# Changing a nanobody against a GNAT family acetyltransferase

The target is an acetyltransferase (GNAT) family protein from Terriglobus.

Target sequence: MIIRPVEDDDIVPMVKIRAVEWGDEAYWLNRITAYRDGRVSPQFGLPERALFVAVEDDSIVGFVAGNKTTRHNCQGELEWLNVAANKRGRGIADQLIARMGAWFVEQGAGRICVNAAVDNVAARRVYSRCGAEPMNDHWMIWADARRIAPPPSM

Starting nanobody, numbered sequentially along the chain: QVQLQESGGGLVQAGGSLRLSCAASGRTDDIYRVGWFRQAPGKEREFVAAVYWGDGSTYNADSVKGRFTISRDNAKNTVSLQMNSLKPEDTAVYYCAARLSEGKITTGYTYWGQGTQVTVSS

Predicted complex (target, then binder):
């Protein structure tokens, strides 16, 4: 499995993964494309952004997106994280989060926020495992992007 | 701690237009998405349209696609629903709702207005 920056041909597979949990493919095609192209941003979002894909056997199995921000006195926001349903439980999410964390460090972003409601127990567990702490019922935070890394292989 | 107040409902002839407004107050910086829902007598509440609070991206239900346009004005903390080519089937109480987190477009709305009546006569 490799993690790399998004390419144009990755967008449709990413949309299919996203839409399984989050809804309409046509909607997500438009929104992900507009976000990547810099035509739209989340509230308080800054232009700097990155999207990374996880690739296994020439197939997209997950992705992560994030941007610089001023939200919640943070410098980065993890926007989207998705792993294909049949590939969950294998640490793919953790590796995607770590790759995004490295990008935030490259951008000089120290504090990182992510939107995850308390009733989204699965998402909060993943973010907590990667070092995020609750900020409120809808947001979690990493105080230091440098601490967002997978455990070293031994 | 978000409050929502709808306005702009009323009686209109079929083929006519109405513009609904939803004013948000309280912790509006925490809003992620605002949606419009409607409920006709004896029917389940149904999703109409949604707009992302931050970037203004929109989504419309198939039943209103091409006729209704949702938009936002963050300077006034308002969301509008422009309803054109109205049909008697659009008669309902229309509700504005806010979601403070990412999730499915049509569900998870936790703050609701009291509703505004729209009546479309033949």
């Amino acid at each position: 499995m490799i993690i790399r920056p998004v390419e144009d041909d990755d967008i449709v597979p990413m949309v299919k993964i996203r839409a399984v949990e989050w809804g309409d493919e046509a909607y997500w095609l438009n929104r992900i494309t507009a976000y990547r192209d810099g035509r739209v941003s989340p509230q308080f979002g800054l232009p700097e952004r990155a999207l990374f894909v996880a690739v296994e056997d020439d197939s997209i199995v997950g992705f992560v997106a994030g941007n610089k921000t001023t939200r919640h006195n943070c410098q980065g926001e993890l926007e989207w994280l998705n792993v294909a349903a049949n590939k969950r439980g294998r640490g793919i999410a953790d590796q995607l989060i770590a790759r995004m964390g490295a990008w935030f460090v490259e951008q000089g972003a120290g504090r990182i926020c992510v939107n995850a409601a308390v009733d989204n127990v699965a998402a909060r567990r993943v973010y907590s495992r990667c070092g995020a702490e609750p900020m409120n019922d809808h947001w979690m935070i990493w105080a230091d992007a440098r601490r967002i890394a997978p455990p070293p292989s031994m | 701690q978000v409050q929502l107040q709808e306005s702009g409902g009323g009686l209109v002839q079929a083929g006519g237009s109405l513009r609904l407004s939803c004013a948000a107050s309280g912790r509006t910086d925490d809003i992620y998405r605002v949606g419009w829902f409607r409920q006709a007598p004896g029917k389940e509440r149904e999703f109409v349209a949604a707009v992302y609070w931050g970037d203004g991206s929109t989504y419309n239900a198939d039943s209103v696609k091409g006729r209704f346009t949702i938009s936002r004005d963050n300077a006034k903390n308002t969301v509008s629903l422009q309803m054109n080519s109205l049909k008697p089937e659009d008669t309902a109480v229309y509700y504005c709702a806010a979601r403070l987190s990412e999730g499915k477009i049509t569900t998870g709305y936790t703050y609701w207005g009291q509703g505004t009546q729209v009546t479309v006569s033949s």

All structures here are predicted, and every verdict on binding is computed from them rather than measured.

## Trial 1

Q: What happens with Y32H in CDR1 and Y59K in CDR2? The starting design, our first reference, has no reliably modelled position on the target, so neither tyrosine has a known partner.

A: Predicted binding is reduced. One tyrosine gives way to a smaller polar ring and the other to a flexible positive chain, but the placement stays uncertain, so contacts cannot explain the result.

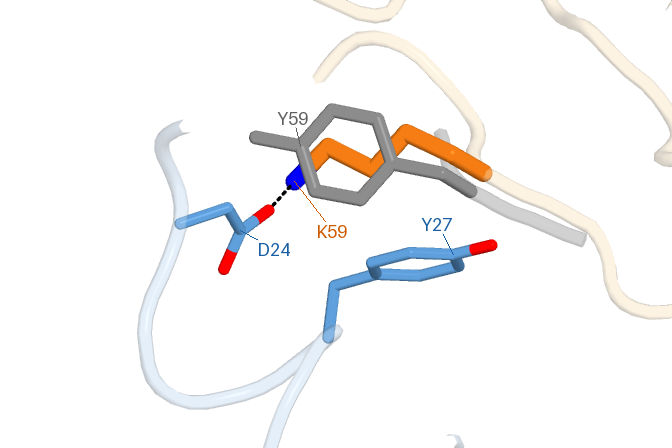
Binder change Y59K with target D24 and Y27; in close-ups the old side chain is gray, the new one orange and the target's residues blue. Throughout, dashed lines are the polar contacts of just the one model drawn; some don't hold up in repeat predictions, and the text doesn't count them.

## Trial 2

Q: How do S101G and E102Q fare in CDR3, where neither original residue can yet be assigned a contact?

A: The variant ranks lower than the reference. Glycine generally loosens a loop, and glutamine keeps glutamate's shape without its charge. With no dependable model of the complex, neither effect can be blamed.

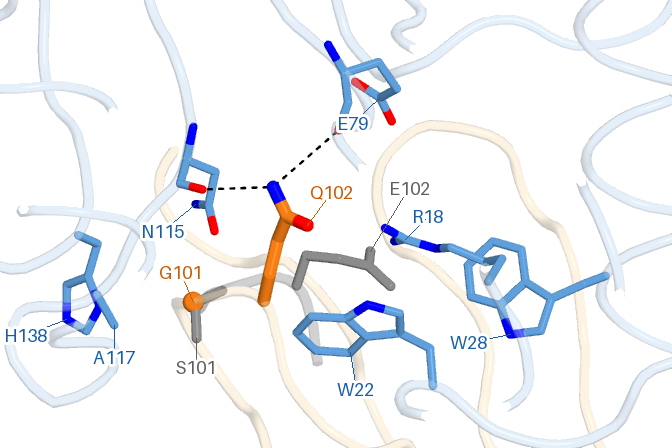
Binder changes S101G and E102Q with target residues including R18, W22, N115, A117 and H138.

## Trial 3

Q: D29Y in CDR1 and K104I in CDR3 replace two charged residues, whose partners are unknown, with more hydrophobic ones. What is the effect?

A: The pair is predicted to impair binding. The extra hydrophobic surface does not settle the nanobody on a site, and there are no trustworthy contacts to interpret.

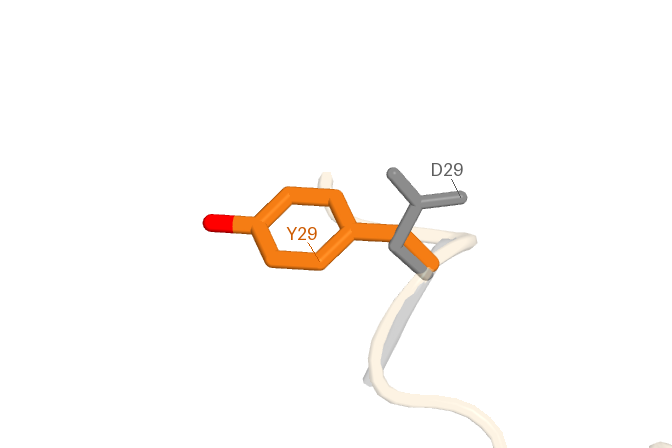
Binder change D29Y, with the old binder laid onto the new pose and no target residue close enough to draw.

## Trial 4

Q: What about S57K in CDR2 and G103T in CDR3, which enlarge two small residues that have no established contacts?

A: This is a poorer predicted binder. Lysine adds charge and threonine restricts the backbone, but the docking remains too uncertain to say why the pair loses. The starting design is still the reference.

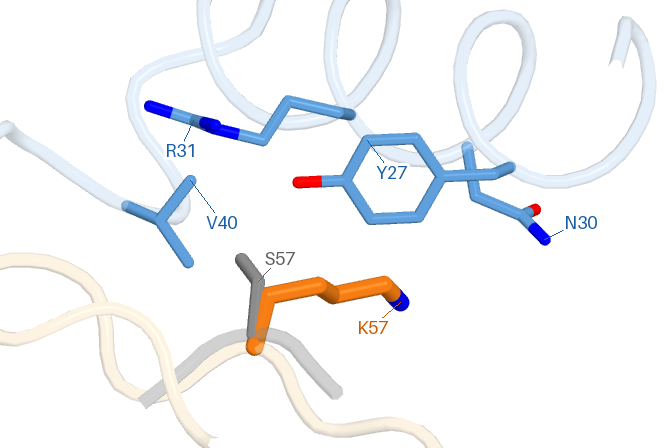
Binder change S57K with target Y27, N30, R31 and V40.

## Trial 5

Q: Y52R puts a positive charge in CDR2, and S101A removes a hydroxyl from CDR3. Neither old residue has a known partner. How does the design respond?

A: Predicted binding is greatly improved, and both changes enter the reference. The nanobody now has a well-defined position. Its R52 forms a salt bridge with E79, on a target strand, and lies against the target's helical R31. Its A101 rests on target loop residues A117 and H138.

The salt bridge plausibly outweighs the repulsion between the two arginines, whose flat ends can stack. Alanine's methyl group may suit its spot because it gives close contact without a polar group to satisfy. This trial cannot divide the credit between the changes.

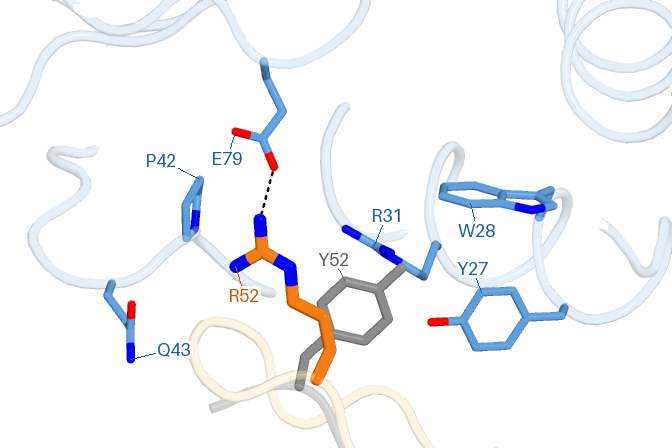
Binder change Y52R with target Y27, W28, R31, P42, Q43 and E79.

## Trial 6

Q: What follows from I31L in CDR1 and L100F in CDR3? The binder's I31 has no consistent contact, while its L100 lies against target H138 and hydrogen-bonds through the backbone to target N115.

A: The design ranks higher and becomes the reference, with both changes. F100 keeps the same partners, and L31 only grazes target Q43. Nearby, binder D30 gains a salt bridge with target R71, while binder D29 loses a backbone hydrogen bond to that arginine.

An aromatic ring may fit against histidine better than leucine does, or a shift in CDR1 may supply the benefit. Neither change is tested alone.

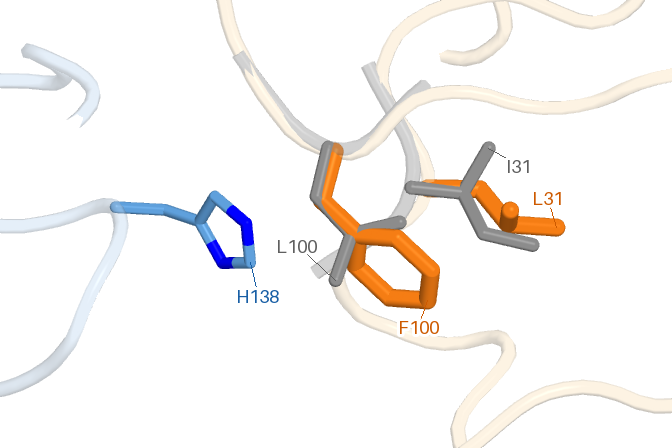
Binder changes L100F and I31L with target H138.

## Trial 7

Q: In CDR2, S57 sits against target Y27 and R31, and Y59 against target D24 and Y27. What do S57A and Y59L do?

A: They are predicted to impair binding, and neither is kept. Both new residues touch the same partners as before, and binder Y32 gains contact with target N115, so the contacts alone do not explain the drop. One possibility is that this partly polar patch prefers the two hydroxyls, or tyrosine's flat ring, to purely aliphatic side chains.

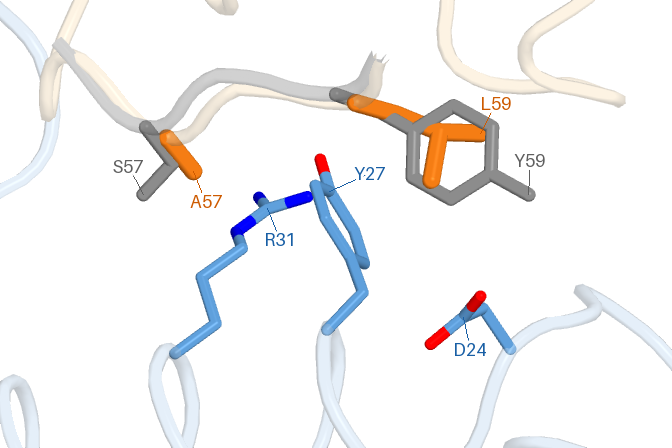
Binder changes S57A and Y59L with target D24, Y27 and R31.

## Trial 8

Q: How does D29Y combine with S57D? The binder's D29 touches target F44 and has a backbone hydrogen bond to target Q43, while its S57 rests on target Y27 and R31.

A: The result is a far poorer predicted binder, so the reference stands. Y29 touches target F44 and H72 but lacks the bond to Q43, and neighbouring D30 loses both its salt bridge to target R71 and its hydrogen bond to H72. D57 hydrogen-bonds to target Y27 but no longer lies against R31.

Binder Y59 gains a hydrogen bond to target D24, and binder R33 is no longer close to the like charge of target R31. These apparent gains do not compensate. The bulky tyrosine may dislodge CDR1 from its polar partners, though S57D could also contribute.

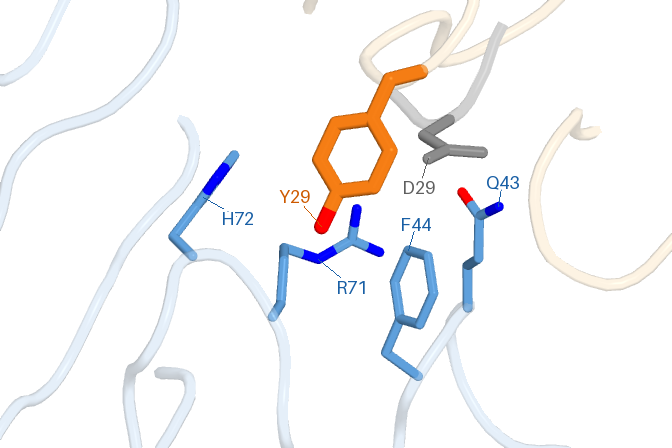
Binder change D29Y with target Q43, F44, R71 and H72.

## Trial 9

Q: G56D and G103S give side chains to two glycines. G56 in CDR2 has no lasting target contact, and G103 in CDR3 just brushes target W22. What is the outcome?

A: Predicted binding is improved, and both changes are carried forward. D56 still has no regular partner, and S103 still only skims W22. The new interactions arise elsewhere in CDR3: R99 forms a salt bridge with target D119, and K104 hydrogen-bonds to the backbone of target E21.

Replacing glycine narrows the shapes a loop can adopt, which may help position its neighbours. The benefit therefore looks indirect, and it could come from either change.

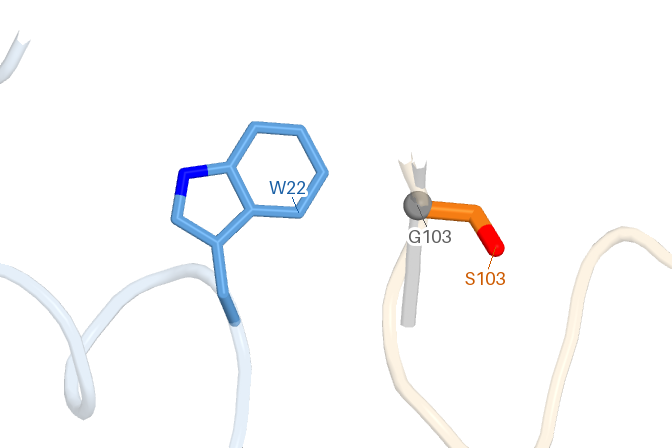
Binder change G103S with target W22.

## Trial 10

Q: What comes of G54F in CDR2 with K104S in CDR3? G54 lightly touches the target loop at S41, P42 and Q43, and K104 bonds to the backbone of target E21.

A: The variant ranks much lower than the reference and can no longer be placed reliably. Phenylalanine may crowd a loop that glycine approaches closely, and serine is probably too short to stand in for lysine. Either could be responsible.

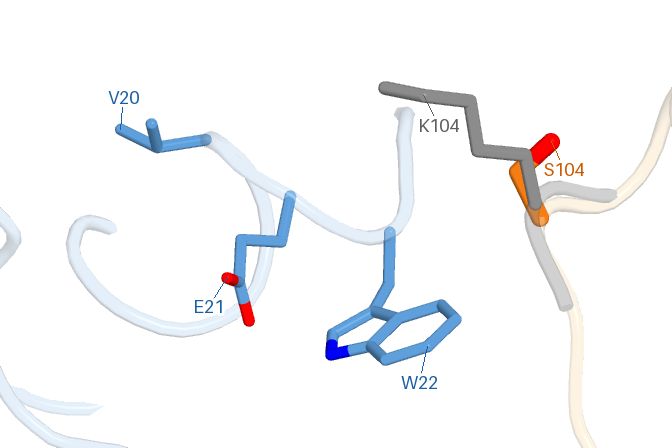
Binder change K104S with target V20, E21 and W22, the variant laid onto the earlier design's pose.

## Trial 11

Q: How do A101S and K104S fare together? In the reference, A101 sits on target A117 and H138, and K104 reaches the backbone of target E21.

A: Predicted binding is sharply reduced. S101 stays against A117 and makes a hydrogen bond to H138, while S104 has only glancing contact with E21 and W22. The lost lysine bond is a likely cost. The new bond at 101 does not rescue the design, perhaps because a hydroxyl must give up water to make it.

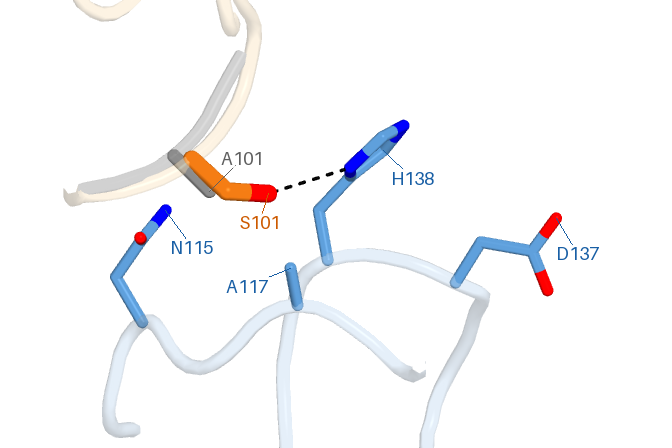
Binder change A101S with target N115, A117, D137 and H138.

## Trial 12

Q: What if G54F accompanies A101S? The glycine skirts target S41 to Q43, and the alanine contacts target A117 and H138.

A: This is a much poorer predicted binder, with no dependable placement. Serine at 101 still allowed a defined complex in trial 11, so suspicion falls more on the bulk of F54, although both changes may matter.

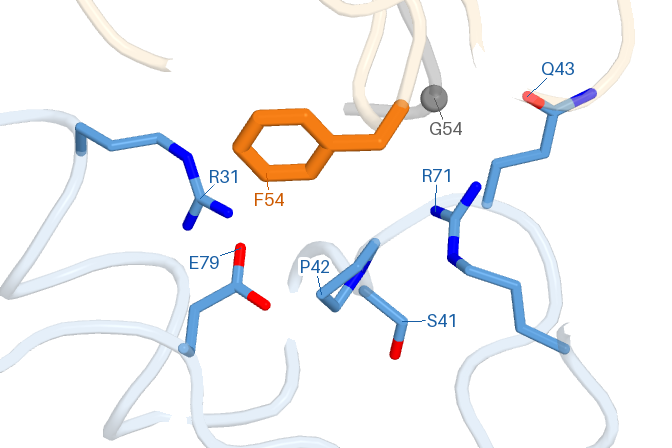
Binder change G54F with target R31, S41, P42, Q43, R71 and E79.

## Trial 13

Q: What is the effect of G54F, beside target S41 to Q43, with T106K, at a CDR3 threonine that makes no sustained contact?

A: The design ranks far lower, and its position on the target becomes uncertain. T106 had no regular interaction to lose, which again points toward F54. An effect of the added charge cannot be excluded.

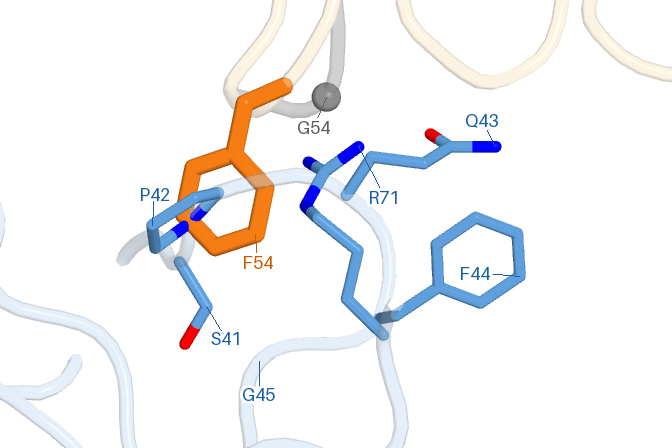
Binder change G54F with target S41 to G45 and R71, the variant laid onto the earlier design's pose.

## Trial 14

Q: G54F, next to the same target loop, is paired with R99Q in CDR3, where R99 makes a salt bridge with target D119. How does this compare?

A: The pair is predicted to impair binding severely, and no reliable complex emerges. Neutral glutamine cannot keep the salt bridge, but its share of the loss is unclear. Every variant carrying F54 has lost its placement, which suggests that this turn needs glycine's small size or backbone freedom.

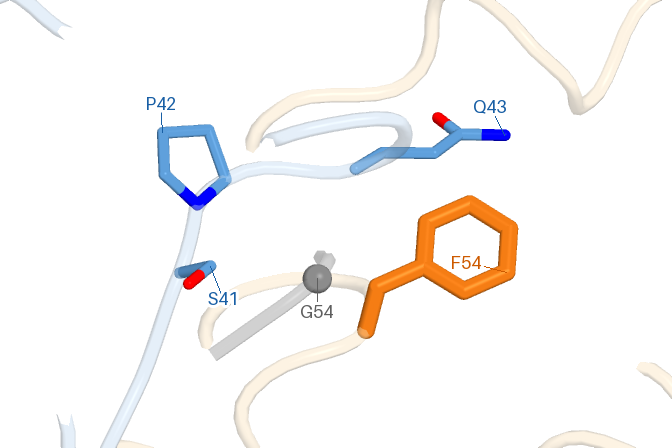
Binder change G54F with target S41, P42 and Q43.

## Trial 15

Q: What do K104S and Y111L do in CDR3? K104 hydrogen-bonds to the backbone of target E21, whereas Y111 has no persistent target contact.

A: Predicted binding is greatly reduced, and the reference is retained. S104 only grazes target W22, L111 makes no regular contact, and binder D30 loses its salt bridge with target R71. All variants with K104S fall heavily, suggesting that lysine's reach or charge matters, though Y111L might also disturb the loop's support.

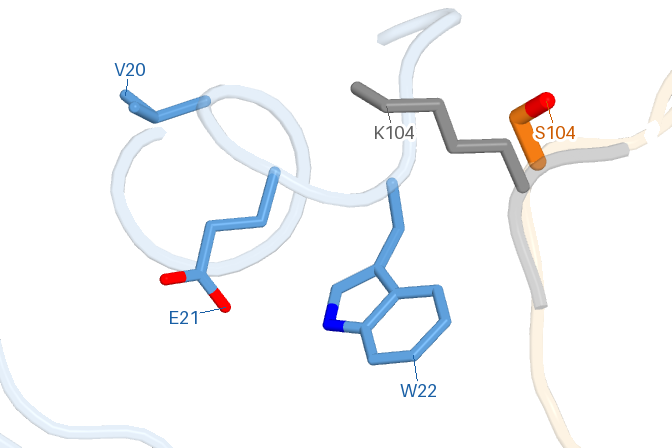
Binder change K104S with target V20, E21 and W22.

## The resulting design

The best design comes from trial 9 and carries I31L, Y52R, G56D, L100F, S101A and G103S. It has a confidently modelled interface and is a far better predicted binder than the start.

Final sequence: QVQLQESGGGLVQAGGSLRLSCAASGRTDDLYRVGWFRQAPGKEREFVAAVRWGDDSTYNADSVKGRFTISRDNAKNTVSLQMNSLKPEDTAVYYCAARFAESKITTGYTYWGQGTQVTVSS

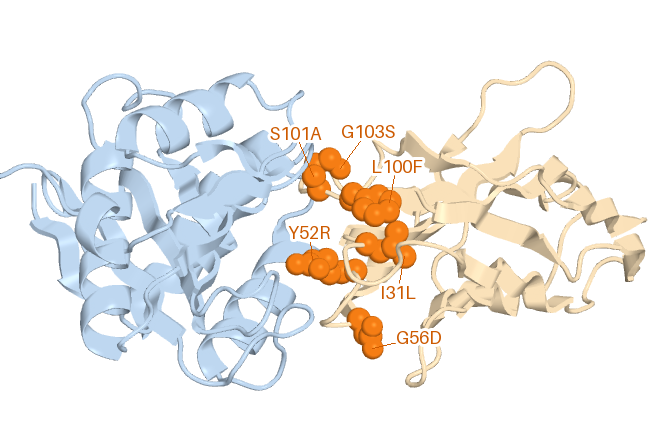
The whole final complex, with the target pale blue, the binder pale orange and side chains that differ from the start as orange spheres.

## What this target wants

The predictions favor matched charges across all three binder loops. Acidic D30, D55 and E102 pair with target R71, R31 and R18, respectively, while basic R52 and R99 pair with target E79 and D119. The long binder K104 reaches the backbone of target E21.

Close packing fills in between them. The favored design has aromatic F100 and small, nonpolar A101 at target H138, and binder S57, Y59 and I105 around target Y27. The backbones of binder F100 and E102 bond to target N115, and that of binder D55 to target S41. Serine at 103 and aspartate at 56 may help indirectly.

The predictions argue against bulk at binder position 54, shortening K104, tyrosine at 29, and the replacements tried for S57 and Y59. All changes came in pairs, so these preferences are inferences, firmest for keeping G54 and K104.